Scientist: The target is a bacterial four helix bundle protein: MHQNLHAWQLSMDLAVEIYRLTERFPSGELYGLKAQMRRAAVSVPSNIAEGAGRASKAEFKRFIAIACGSLSELETQLLLSQRLNFLRDIDEPLKTIRSIFNLLSGLRNSLN

The starting minibinder is: MSEEDLTEEEKEELREELKEKVEEAKEAIREGKGPERAANKVMAQITRYLLKVGDVEGALKYKDEIIEALQ

This is the structural model for those sequences.
Amino acid sequence: MHQNLHAWQLSMDLAVEIYRLTERFPSGELYGLKAQMRRAAVSVPSNIAEGAGRASKAEFKRFIAIACGSLSELETQLLLSQRLNFLRDIDEPLKTIRSIFNLLSGLRNSLN
Amino acid sequence: MSEEDLTEEEKEELREELKEKVEEAKEAIREGKGPERAANKVMAQITRYLLKVGDVEGALKYKDEIIEALQ
């Protein structure tokens, strides 16, 4: 069984929620916040899965670092979305981001 | 490419491709032929499919199928 499975599963759930939350974002902002948030959200499970397929612990840790960066980016974008009044309640996705950070931190530590 | 740039025919092609890859991964998992490697590879494919096609329900379905196959 995969130590990374829970992190991937939760990050997929997060990505789906971001797609739902951004559905009504203004699309007139060509390549704007909607597209950037969806890309950041999908980057998290993508890097977890890609890293888990590598033979090297060092490579896997590098992909985890990229996933953490994407989570930080997404967190900022959620806060920005709230300030722009695109979203009102962002508590649940922020809670999920924290959970994924915790899982990725544990996974990274297990690779030492 | 974003979901906005794809025709419905192109989306259907990607959907059929993913379906095939998911079945290949499930078969490899059932046979014990590198189950972790097969699962990790198809997880990336499911994620890329979500980005390109925007098929939220399909991506969730295949995620659940892979999780179940690993149990």

All structures and outcomes here are computed predictions, untested by experiment.

Does Q71M hurt or help binding?

Colleague: Neither, by prediction. Binder position 71 is the last residue in the chain, and neither glutamine nor methionine holds a target contact there. Binder L60 loses touch with target V16, at no evident cost. The starting design remains the parent, the one we build on.

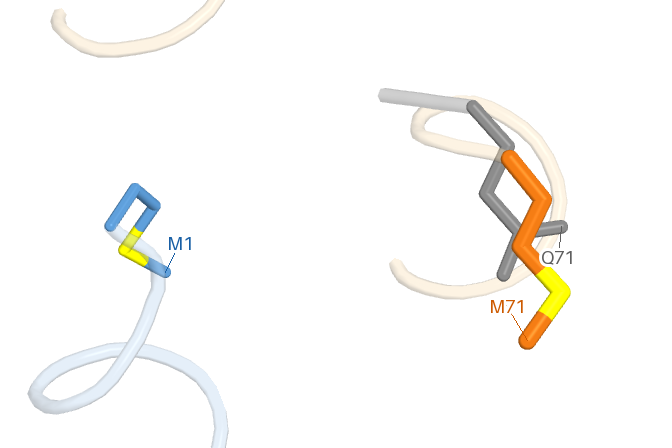
Q71M is shown near target M1, with the old side chain gray, the new one orange and the target blue. Throughout, dashed lines are the polar contacts of just the one model drawn; the text counts only contacts that most of the models share.

Scientist: How does N40W affect recognition of the target?

Colleague: Predicted recognition improves greatly. In the binder's second helix, asparagine hydrogen bonds to target N4 and the backbone of A52. Tryptophan gives up those bonds but lies against target M1, N4, L5, W8, A49, A52 and G53. The small alanines and glycine probably leave room for its broad ring to bury much more surface. Binder E36, M43 and T47 also gain contacts. This design becomes the parent.

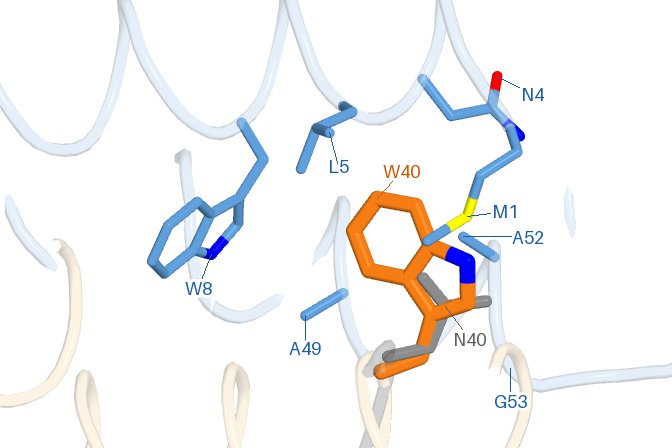
N40W is shown with target M1, N4, L5, W8, A49, A52 and G53.

Scientist: Do W40N, M43L and K63A leave the target bound more firmly?

Colleague: No, far less firmly in the model. Asparagine gives up most of the ring's packing, L43 loses target L5, and A63, in the third helix, loses target M12 and a salt bridge to D13. Removing tryptophan is probably a major cost, given its effect alone. The parent stays.

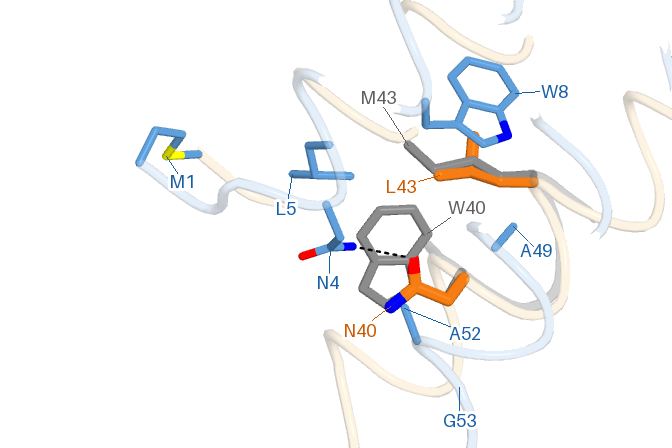
W40N and M43L are shown with target residues including N4, L5, W8 and A52.

Scientist: Does E4D improve affinity?

Colleague: No, predicted affinity is steady. The edit shortens an acidic side chain in a binder loop, with no lasting target contact before or after. It is not carried forward.

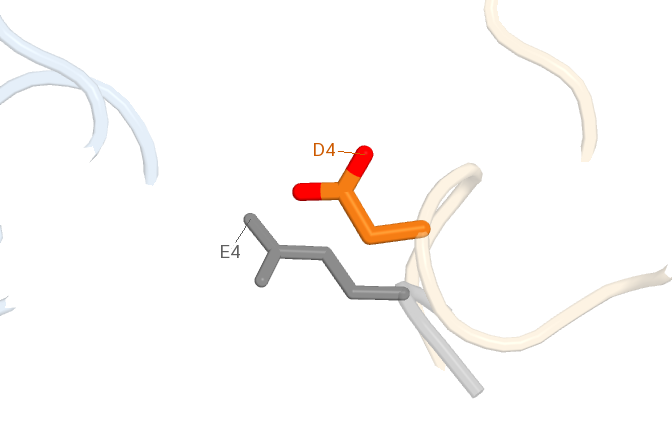
E4D is shown with no target residue close enough to draw.

Scientist: Is the design with E3G, A59M, L60I and K63N going to bind worse?

Colleague: Yes, it is predicted to bind worse. Binder position 3 stays free of the target, I60 keeps target V16, and M59 gains packing against target M12. However, N63 loses target M12 and D13, and the backbone of binder L50 loses a hydrogen bond to target Y19. The losses may outweigh the gains, but no edit can be singled out. We keep the parent.

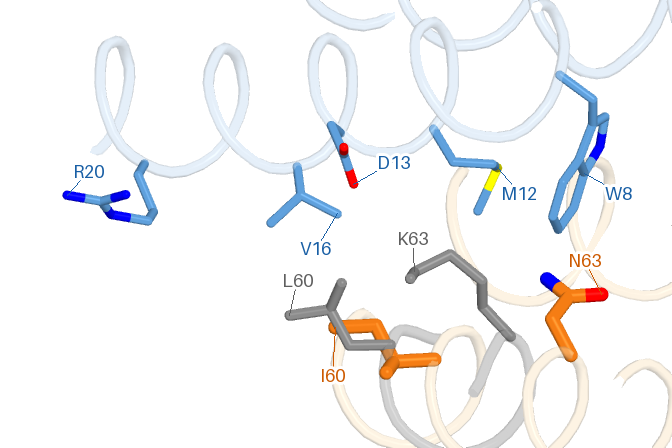
K63N and L60I are shown with target W8, M12, D13, V16 and R20.

Scientist: With W40N, A44P and G54M, would the complex be more or less stable?

Colleague: Far less stable, by prediction, and the binder has no reliable placement. In the parent, A44 only grazes target A49 and E50, and loop residue G54 grazes target Y19. Losing the tryptophan probably hurts, and proline may also distort the second helix. None of these edits is kept.

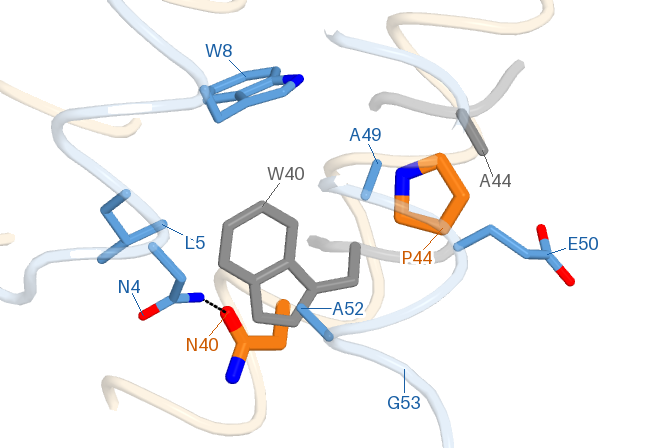
W40N and A44P are shown with target residues including W8, A49 and E50.

Scientist: Do E36L, T47N and K63R hurt or help?

Colleague: They hurt predicted binding, so the parent stands. L36 loses target M1, while R63 preserves lysine's contacts. In the second helix, N47 trades packing against target W8 for hydrogen bonds to W8 and the backbone of S46. Extra hydrogen bonds need not repay the cost of taking polar groups out of water, though the responsible edit is unclear.

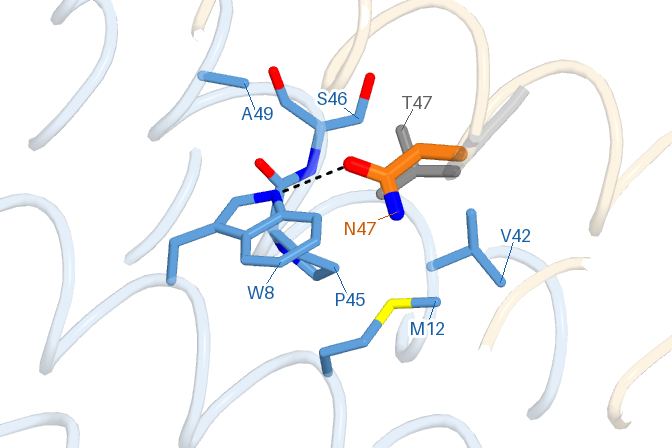
T47N is shown with target residues including W8, P45 and S46.

Scientist: What do W40A, K63Y, I67M and L70Y do to recognition?

Colleague: Predicted recognition suffers badly, and the new contacts cannot be read with confidence. Alanine removes the ring at position 40, while the other edits alter third-helix residues that meet the target between M1 and D13. Changing so much of that packing plausibly explains the drop. The parent is unchanged.

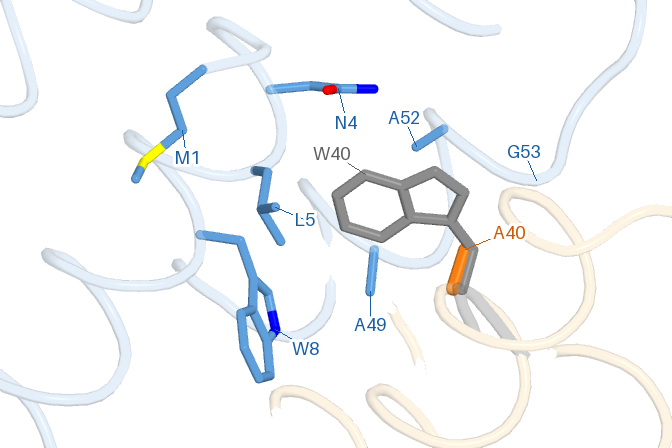
W40A is shown with target residues including L5, W8, A49 and A52.

Scientist: Is the target held more firmly with T47S, R48K and A59M?

Colleague: Yes, more firmly in the model. S47 keeps threonine's contacts with target P45 and S46, and hydrogen bonds to target W8 instead of packing against it. Where R48 has no steady partner, K48 meets target S46 and forms a salt bridge with E50. M59 rests against target M12, which alanine hardly reaches. Any of these could contribute, although A59M and a hydrogen bond to W8 also occur in poorer designs. All three edits join W40 in the new parent.

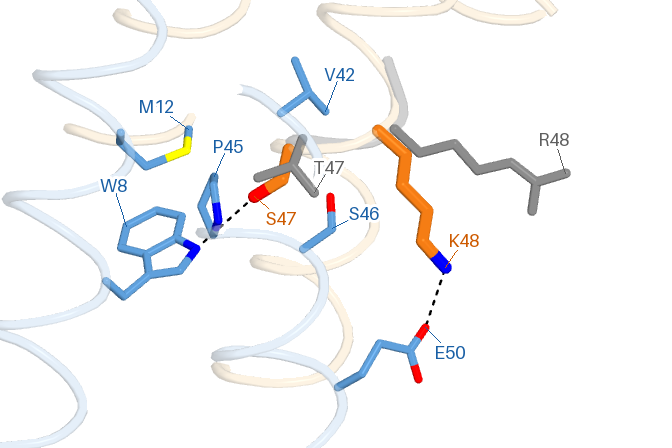
T47S and R48K are shown with target residues including W8, P45, S46 and E50.

Scientist: Do R37K, S47L, L51I and M59L improve affinity?

Colleague: No, predicted affinity drops sharply. L47 adds contacts with target M12 and V42 but cannot hydrogen bond to W8. I51 loses target R39, and binder E3 loses its salt bridge to target R38. Position 37 contributes little contact either way, and L59 keeps target M12. Leucine may be too bulky at 47, though this design does not isolate it. The parent stays.

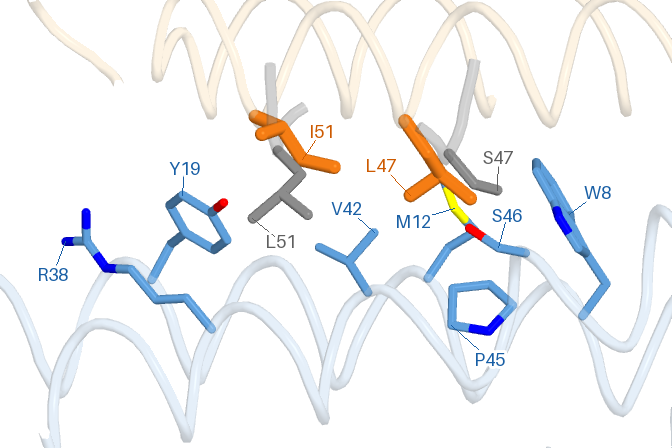
S47L and L51I are shown with target residues including W8, M12, R38 and V42.

Scientist: Will the design with R37I, A44K and L51F bind worse?

Colleague: Yes, far worse, by prediction. I37 has no steady target contact, and F51 adds target R38 to leucine's contacts. K44 gives up alanine's packing against target A49 and pairs with target E50, while binder K48 loses its own bridge to that residue. The two lysines may compete for one charge. These edits are dropped.

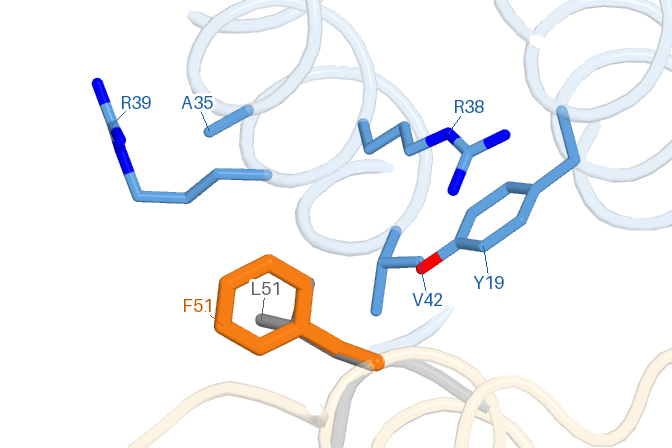
L51F is shown with target Y19, A35, R38, R39 and V42.

Scientist: Would E3K, M43R, A44L and L51P make the complex more or less stable?

Colleague: Much less stable in the model. The charge reversal at binder position 3 removes the bridge to target R38. R43 keeps target L5 and W8 but brings charge to a nonpolar patch. L44 adds target S46, binder K48 loses its bridge, and P51 loses target R39 and may disturb the binder's helix. Several causes are plausible, and we keep the parent.

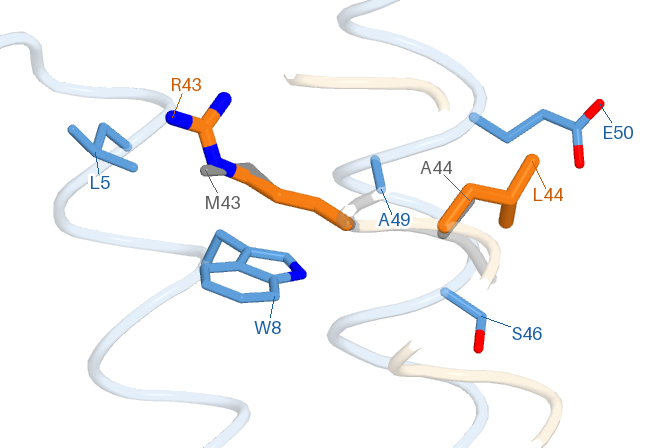
A44L and M43R are shown with target L5, W8, S46, A49 and E50.

Scientist: Do W40I, K48V and L50W hurt or help?

Colleague: They hurt predicted binding greatly, leaving no dependable bound arrangement. Isoleucine probably cannot cover the ring's site, valine cannot form a salt bridge with target E50, and tryptophan may crowd the spot where binder L50 meets target Y19 and V42. The parent stands.

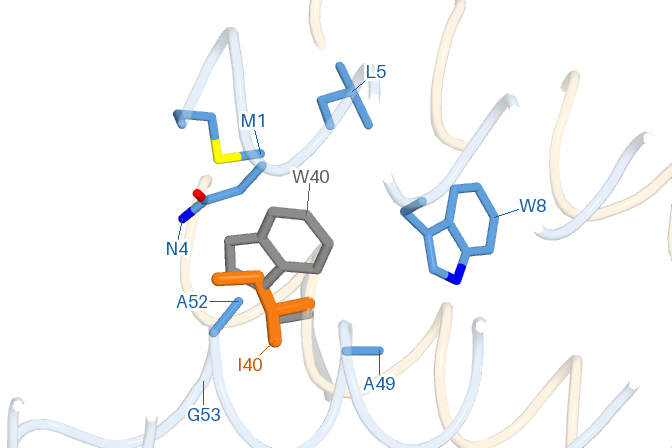
W40I is laid onto the parent's pose, near target residues including L5, W8 and A52.

Scientist: How does recognition respond to M43E, L60F and L70I?

Colleague: It suffers greatly in the prediction, and the binder's placement is uncertain. In the parent, M43 touches target L5 and W8, L60 touches target V16, and L70 touches target M1. Burying glutamate against nonpolar side chains is a likely cost, though the other edits may matter too. None is kept.

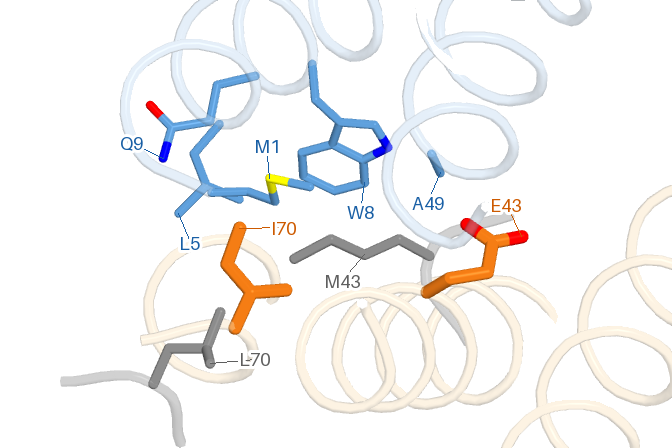
M43E and L70I are shown with target M1, L5, W8, Q9 and A49.

Scientist: Does K63S leave the target bound more firmly?

Colleague: No, far less firmly by prediction, with no trustworthy bound structure. In this parent, lysine's long chain lies against target W8 and M12, without the earlier bridge to D13. Serine has less reach, which may matter in this particular sequence. The parent is unchanged.

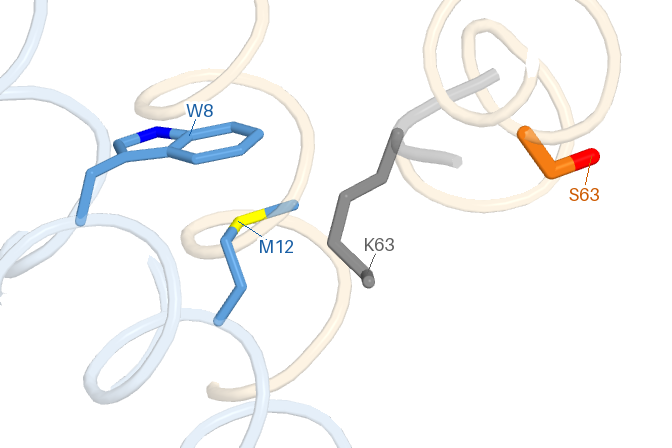
K63S is laid onto the parent's pose beside target W8 and M12.

Scientist: Do L14K, Q45D, K52L and K63S together improve affinity?

Colleague: Yes, predicted affinity improves, and this design becomes the parent. S63 keeps target W8 but loses M12, and binder I67 loses target L5. Binder positions 14, in the first helix, and 45 and 52, in the second, have no steady target contact before or after. Together those three edits more than offset K63S, perhaps by changing the binder's own packing or charge balance, but the contacts do not explain it.

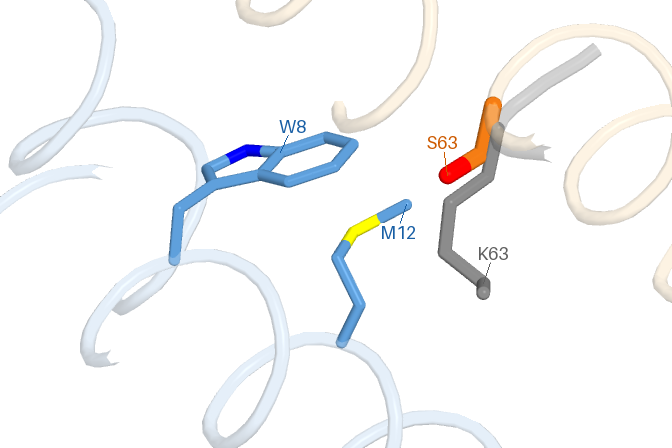
K63S is shown with target W8 and M12.

Scientist: Which design is best overall?

Colleague: That last one, predicted to bind far better than the start. It carries L14K, N40W, Q45D, T47S, R48K, K52L, A59M and K63S: MSEEDLTEEEKEEKREELKEKVEEAKEAIREGKGPERAAWKVMADISKYLLLVGDVEGMLKYSDEIIEALQ

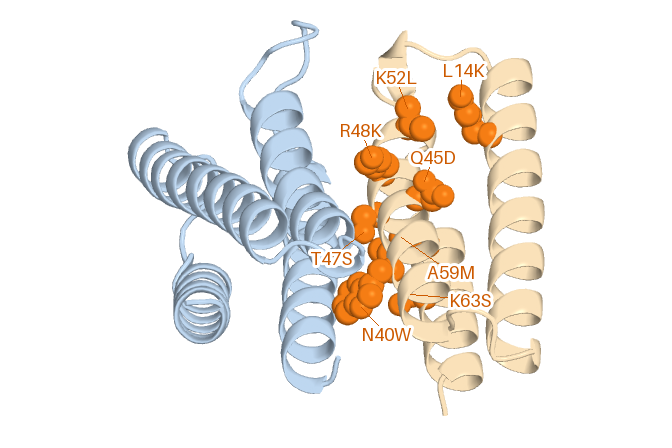
The final complex is shown with the target pale blue, the binder pale orange and the changed side chains as orange spheres.

Scientist: What does this target want from a binder?

Colleague: Above all, the predictions favor tryptophan at binder position 40, spanning the target from L5 and W8 to A49, A52 and G53. As a group, they favor a small hydroxyl at 47 for target W8, lysine at 48 for target E50 and methionine at 59 for target M12. Nonpolar binder residues M43, A44, L50, L51, V56 and L60 extend the packing, and binder E3 pairs with target R38.

Designs fare poorly when they replace W40, put charge at 43, enlarge 44 or 47, or place proline in the second helix, although those edits all come in combinations. Position 63 depends on context: serine is favored there only alongside edits that make no steady contact with the target.